# Editing an antibody against TsaB

One phenylalanine, on a helix of the target, lay where the antibody's heavy and light chains met. Around it ran a largely nonpolar surface of helices and loops. Our target was TsaB from the Patescibacteria group, the dimerization subunit of the tRNA threonylcarbamoyltransferase complex, and our binder was an antibody Fv.

The target sequence: MNTILFIDTTSNEIIKVGLIINGEEHSVEQNLDKKKAQALLPLIEKILKEKKLKLQDISGIQVNPGPGSFTGIRVGLTIANTLAFLLKVPLNGKPVGEMIDPIY

The starting design: VH: EVQLVESGGGLVQPGRSLRLSCTASGFTFSEAVMSWVRQAPGKGLEWVAEIRPKIFFSHTEYAESVKGRFTISRDDSKSIVYLQMNSLRTEDTALYYCTRNHVQQLEGTSKLAAYMDVWGKGTTVTVSS VL: DIQMTQSPSSVSASVGDRVTITCRASQSVSYLLNWYQQKPGKAPKLLIYAASYLQSGVPSRFSGSGSGTDFTLTISSLQPEDFASYFCQQPRSYPVTFGGGTKVEME

Every structure and binding effect described here was predicted by computation, and none was measured. Numbering is sequential along each chain and follows no antibody scheme. I'll mark binder residues as heavy or light.

At the start, that phenylalanine, target Phe85, lay against CDR-H3 and CDR-L1. CDR-H2 covered a helical patch around target Leu41 and Leu86, while CDR-L3 met target Lys88 and Val96. Each mutant was made from, and compared with, the best design so far, which I'll call the working design.

## 1. Heavy V33D + light S93P

Introduced into the binder, heavy V33D + light S93P gave a predicted affinity that was severely compromised. Heavy Val33 in CDR-H1 had only grazed target Leu86, as light Ser93 in CDR-L3 had grazed target Lys88. The mutant could not be placed reliably on the target. A charge near a leucine or a proline in the loop might have been responsible, but this pair could not tell us which.

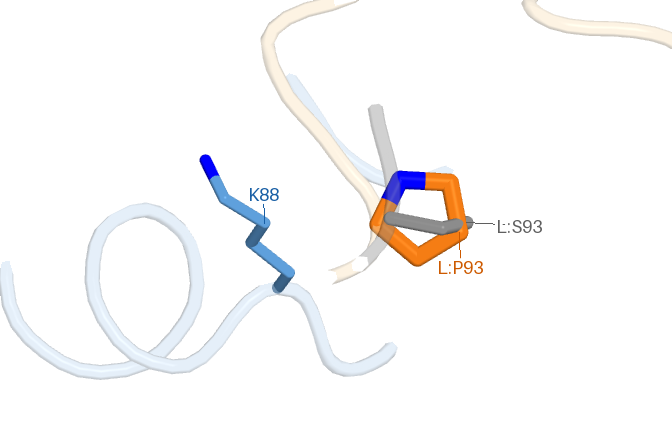
Light S93P laid onto the earlier design's pose beside target Lys88, with the old side chain gray, the new one orange and the target blue. The close-ups each come from a single predicted structure, whose polar contacts are dashed; the discussion ignores those that don't recur across predictions.

## 2. Light R92Y

For predicted binding to the target, light R92Y was beneficial. This CDR-L3 position rested against target Val96 before and after, and light Tyr31 gained packing against target Gly97. An aromatic ring probably suited that nonpolar stretch of loop better than a flexible, charged arginine. The edit entered the working design.

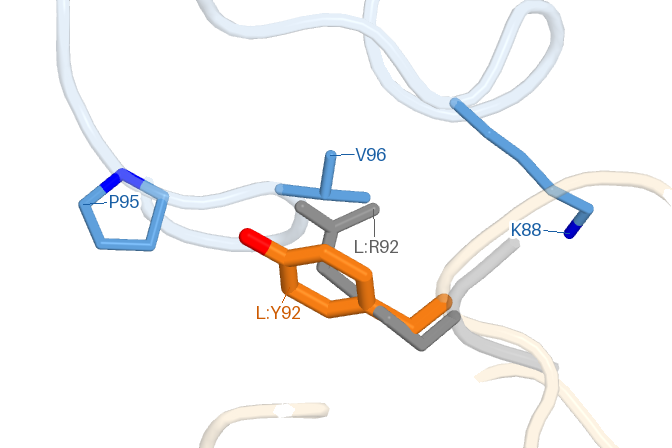
Light R92Y with target Lys88, Pro95 and Val96.

## 3. Heavy F57K

Heavy F57K was tried, and binding dropped, per the model. In CDR-H2, heavy Phe57 had spanned target Leu41, Glu45 and Leu55. Lysine formed a salt bridge with the glutamate but let go of both leucines, and heavy Phe56 lost target Leu41 too. The charge pair apparently could not repay the lost hydrophobic packing, and phenylalanine stayed.

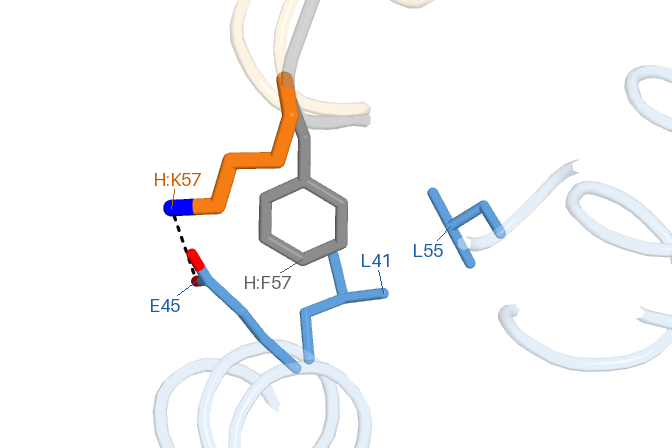
Heavy F57K with target Leu41, Glu45 and Leu55.

## 4. Light L33F

The light L33F mutant showed essentially unchanged binding in the prediction. Neither leucine nor phenylalanine at this CDR-L1 position made lasting contact with the target, which may be why the extra bulk mattered so little. The edit was not carried forward.

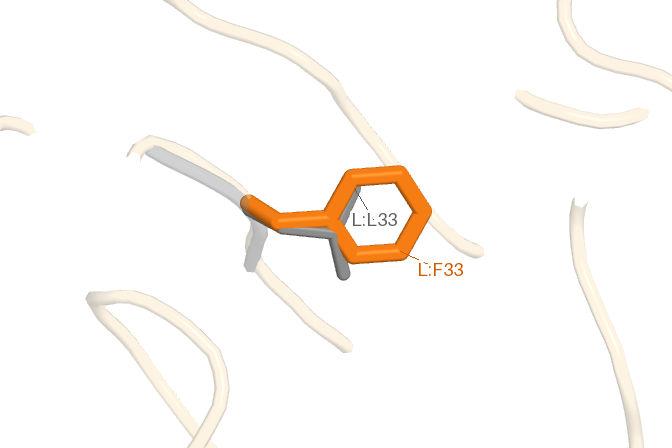
Light L33F, with no target residue near enough to draw.

## 5. Light S93P

So, light S93P alone versus the working design: the mutant was predicted to bind far more weakly. Serine had merely brushed target Lys88, yet proline left no dependable model of the complex. So faint a contact did not explain the loss, and my inference is that proline disturbed the shape of CDR-L3. This edit could have accounted for the first mutant's result, though that did not clear heavy V33D.

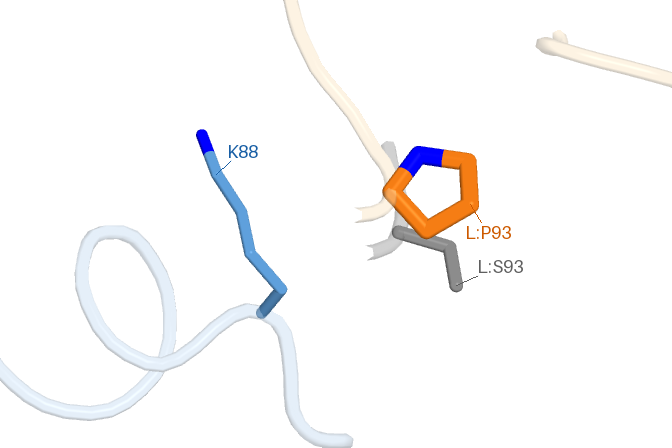
Light S93P beside target Lys88.

## 6. Light S30I + light Y94N

Following light S30I + light Y94N, computed affinity decreased sharply relative to the working design. Light position 30, in CDR-L1, stayed at the fringe, skimming target Pro95 and Val96 instead of Pro95 and Glu98. In CDR-L3, light Tyr94 had lain against target Lys88 and hydrogen-bonded to the backbone of target Leu86. Asparagine kept the lysine contact and hydrogen-bonded there instead, while light Tyr31 lost its packing against target Gly97. Losing the ring was a plausible cost, but neither edit was isolated.

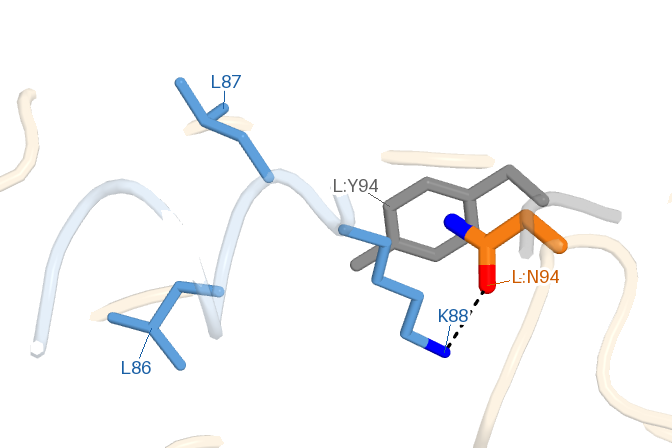
Light Y94N with target Leu86, Leu87 and Lys88.

## 7. Light S93W

Once in the binder, light S93W left the expected affinity badly compromised. Tryptophan made only glancing contact with target Lys88, just as serine had, so the contacts offered no explanation. Taken with the proline result, it suggested that CDR-L3 needed a small, adaptable residue here to hold its shape.

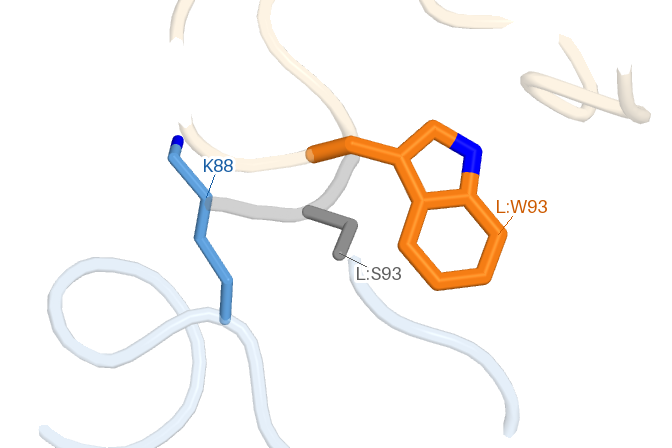
Light S93W beside target Lys88.

## 8. Light L32F + light Y92W

For modelled binding, light L32F + light Y92W was highly detrimental. Light Leu32 in CDR-L1 had nestled against target Phe85 and Val96, and light Tyr92 had shared that valine. With both enlarged, no trustworthy bound arrangement emerged. The two rings may have crowded one small space, although either could have done the damage alone.

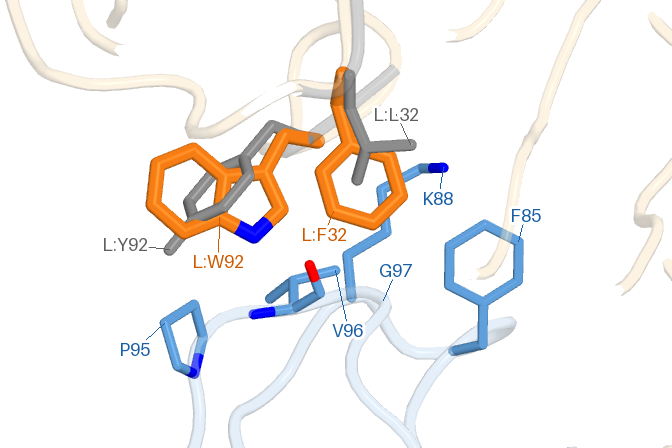
Light L32F + light Y92W laid onto the earlier design's pose, with target Phe85, Lys88, Pro95, Val96 and Gly97.

## 9. Heavy I55A + heavy A113L

Next came heavy I55A + heavy A113L, and binding fell steeply, according to the model. Heavy Ile55 in CDR-H2 had made only marginal contact with target Leu41 in this comparison, as had heavy Ala113 in CDR-H3 with target Phe85. The mutant's position on the target was uncertain, and those slight contacts did not tell us why. Perhaps leucine lacked room within CDR-H3.

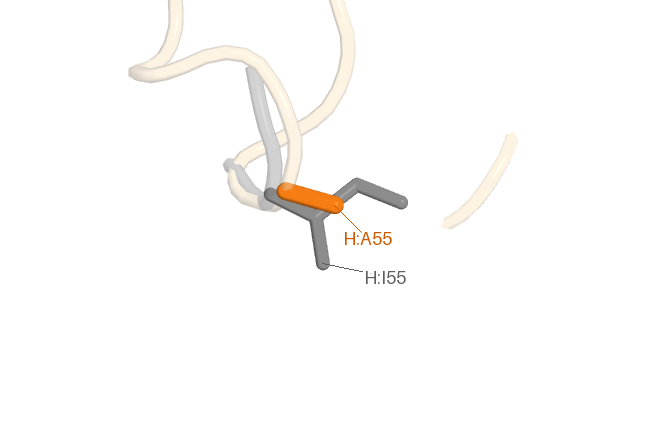
Heavy I55A, with no target residue close enough to show.

## 10. Heavy A114R + light L32W

The heavy A114R + light L32W mutant showed much poorer predicted binding. Heavy Ala114 in CDR-H3 and light Leu32 had both pressed against target Phe85, with the leucine also reaching target Val96. Their replacements yielded no convincing complex. Once again a pair that enlarged light Leu32 had fared badly, hinting at little spare room around the target's ring.

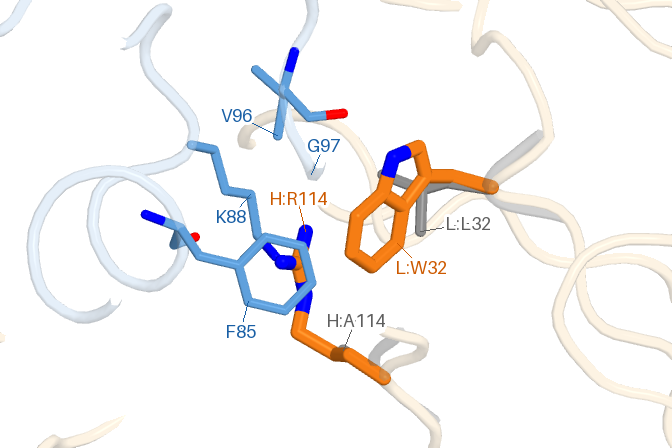
Heavy A114R + light L32W laid onto the earlier design's pose, with target Phe85, Lys88, Val96 and Gly97.

## 11. Heavy F57Y + light Y94R

Now, heavy F57Y + light Y94R against the working design: the mutant bound far more weakly in the model. Heavy Phe57 had covered target Leu41, Glu45 and Leu55, and light Tyr94 had engaged target Leu86 and Lys88. No new contacts could be read with confidence. Arginine might have been repelled by the target lysine, or the added hydroxyl might have fitted poorly among the leucines.

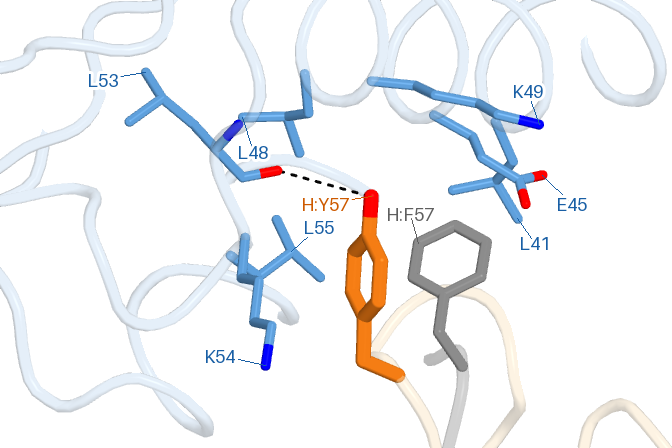
Heavy F57Y with nearby target residues including Leu41, Glu45 and Leu55.

## 12. Heavy L112I

After heavy L112I, predicted affinity decreased greatly from that of the working design. Heavy Leu112 in CDR-H3 had fitted against target Phe85, Gly97 and Met99, with a main-chain hydrogen bond to the glycine. Its isomer could not be seated with any certainty. Notice that isoleucine branches right next to the backbone, which may have upset both the fit and that bond.

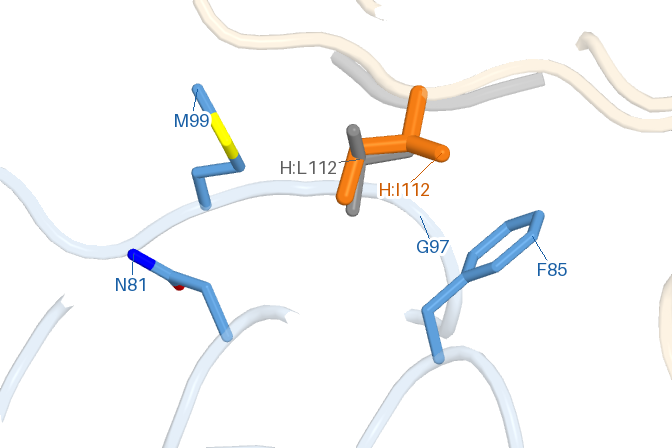
Heavy L112I with target Asn81, Phe85, Gly97 and Met99.

## 13. Heavy F56K

Introduced into CDR-H2, heavy F56K gave a severely compromised computed affinity. The phenylalanine had sat among target Leu41, Thr82, Leu83 and Leu86, and with lysine there was no credible binding mode. That mostly hydrophobic hollow presumably favored a broad ring and offered nothing to offset a buried charge.

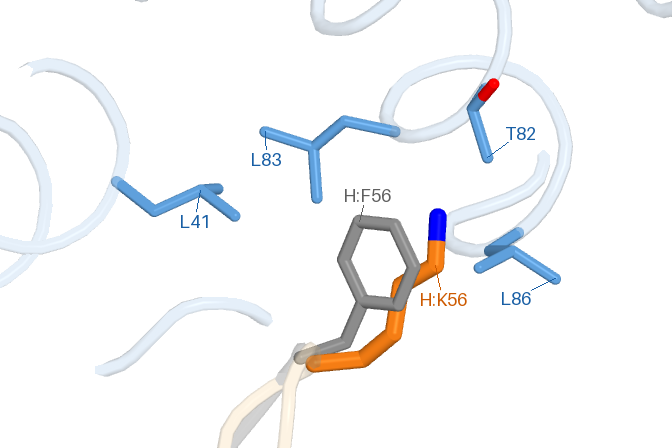
Heavy F56K laid onto the earlier design's pose, with target Leu41, Thr82, Leu83 and Leu86.

## 14. Light P91N + light Y94F

For expected binding to the target, light P91N + light Y94F was beneficial. In CDR-L3, light Asn91 kept proline's backbone hydrogen bond to target Lys88 and added one from its side chain. Light Phe94 gave up tyrosine's bond to the backbone of target Leu86, but lay against target Leu87 as well as Lys88. Heavy His59 also gained contact with target Leu87.

So the tyrosine hydroxyl was dispensable, at least in this pairing. Unlike asparagine and arginine at light position 94, phenylalanine preserved the ring, although credit could not be divided between the edits. Both joined the working design.

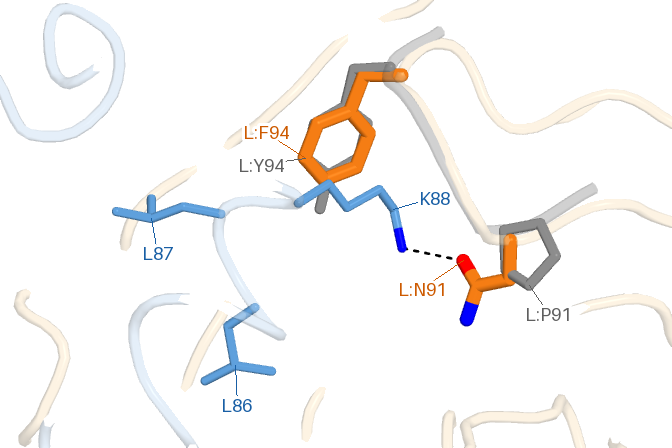
Light P91N + light Y94F with target Leu86, Leu87 and Lys88.

## 15. Heavy R52L + heavy I55E

Heavy R52L + heavy I55E was tried, and modelled binding rose. In CDR-H2, heavy Leu52 still leaned on target Leu86, without arginine's hydrogen bond to its backbone. Heavy Glu55 rested against target Leu41, as isoleucine had. No new contact explained the gain. Leucine may have avoided the cost of burying a charge, while glutamate could have packed with its carbon stem and left its tip in water. The edits were carried forward together.

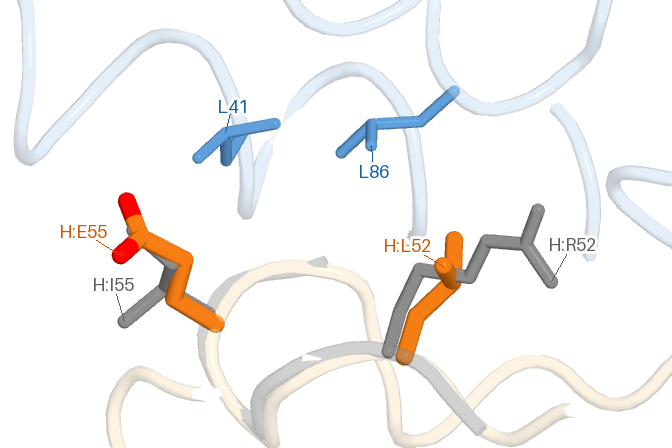
Heavy R52L + heavy I55E with target Leu41 and Leu86.

## 16. Heavy F56P

The heavy F56P mutant showed far poorer computed binding. Proline retained target Leu41 but lost target Thr82, Leu83 and Leu86, and a new contact between heavy Phe57 and target Ile44 did not compensate. With lysine and proline both faring badly, the simplest reading was that this hollow needed a large nonpolar side chain to fill it.

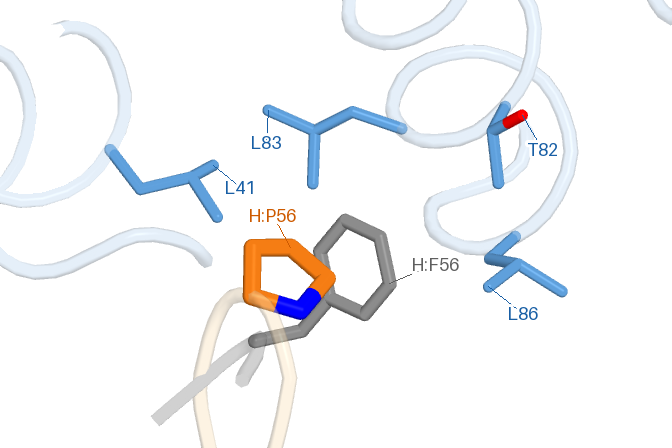
Heavy F56P with target Leu41, Thr82, Leu83 and Leu86.

## 17. Heavy H59T + heavy S110F

So, heavy H59T + heavy S110F versus the working design: they were predicted to bind about equally. In CDR-H2, threonine kept histidine's contacts with target Leu55 and Gln56 but lost target Leu87. In CDR-H3, phenylalanine preserved the main-chain bond to target Met99 and traded serine's hydrogen bond to target Asp101 for packing. The effects may have been small or may have cancelled, and neither edit was kept.

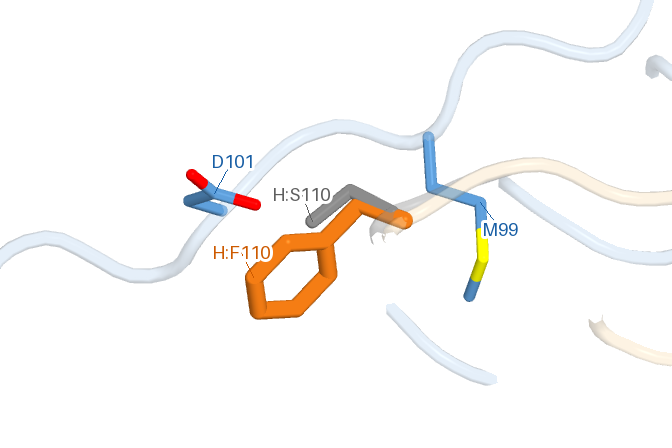
Heavy S110F with target Met99 and Asp101.

## What this target wanted from a binder

The best design overall carried heavy R52L + heavy I55E + light P91N + light R92Y + light Y94F. It was predicted to bind far better than the start, and its interface was modelled with confidence.

Its sequence: VH: EVQLVESGGGLVQPGRSLRLSCTASGFTFSEAVMSWVRQAPGKGLEWVAEILPKEFFSHTEYAESVKGRFTISRDDSKSIVYLQMNSLRTEDTALYYCTRNHVQQLEGTSKLAAYMDVWGKGTTVTVSS VL: DIQMTQSPSSVSASVGDRVTITCRASQSVSYLLNWYQQKPGKAPKLLIYAASYLQSGVPSRFSGSGSGTDFTLTISSLQPEDFASYFCQQNYSFPVTFGGGTKVEME

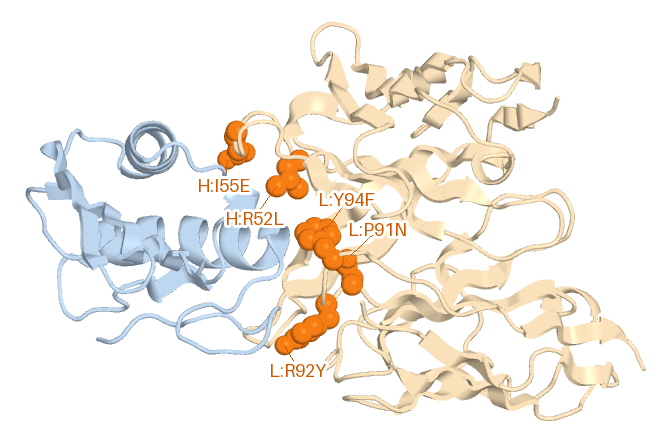
The whole final complex, with the target pale blue, the binder pale orange and the side chains that differ from the start as orange spheres.

Let me gather the lessons by region. On the target's leucine-rich helical patch, the predictions favored large nonpolar rings at heavy Phe56 and Phe57. Beside them, heavy Leu52 and Glu55 were favored as a pair.

Around target Phe85, they favored the existing aliphatic side chains: heavy Leu112, whose exact shape seemed to matter, and, on the evidence of paired edits only, heavy Ala114 and light Leu32. Main-chain hydrogen bonds from heavy Leu112 and Ser110 tied CDR-H3 to target Gly97 and Met99.

In CDR-L3, they favored an aromatic light Tyr92 against target Val96, together with the combination of a hydrogen-bonding light Asn91 and a nonpolar light Phe94 around target Lys88. Light Ser93 was best left as it was, despite hardly touching the target.

The predictions argued against lysine in place of either CDR-H2 phenylalanine, proline at heavy position 56, isoleucine at heavy position 112, proline or tryptophan at light position 93, and probably added bulk around target Phe85. Above all, they favored preserving close nonpolar packing: designs could lose a hydrogen bond and still improve, while a new salt bridge did not make up for a lost ring.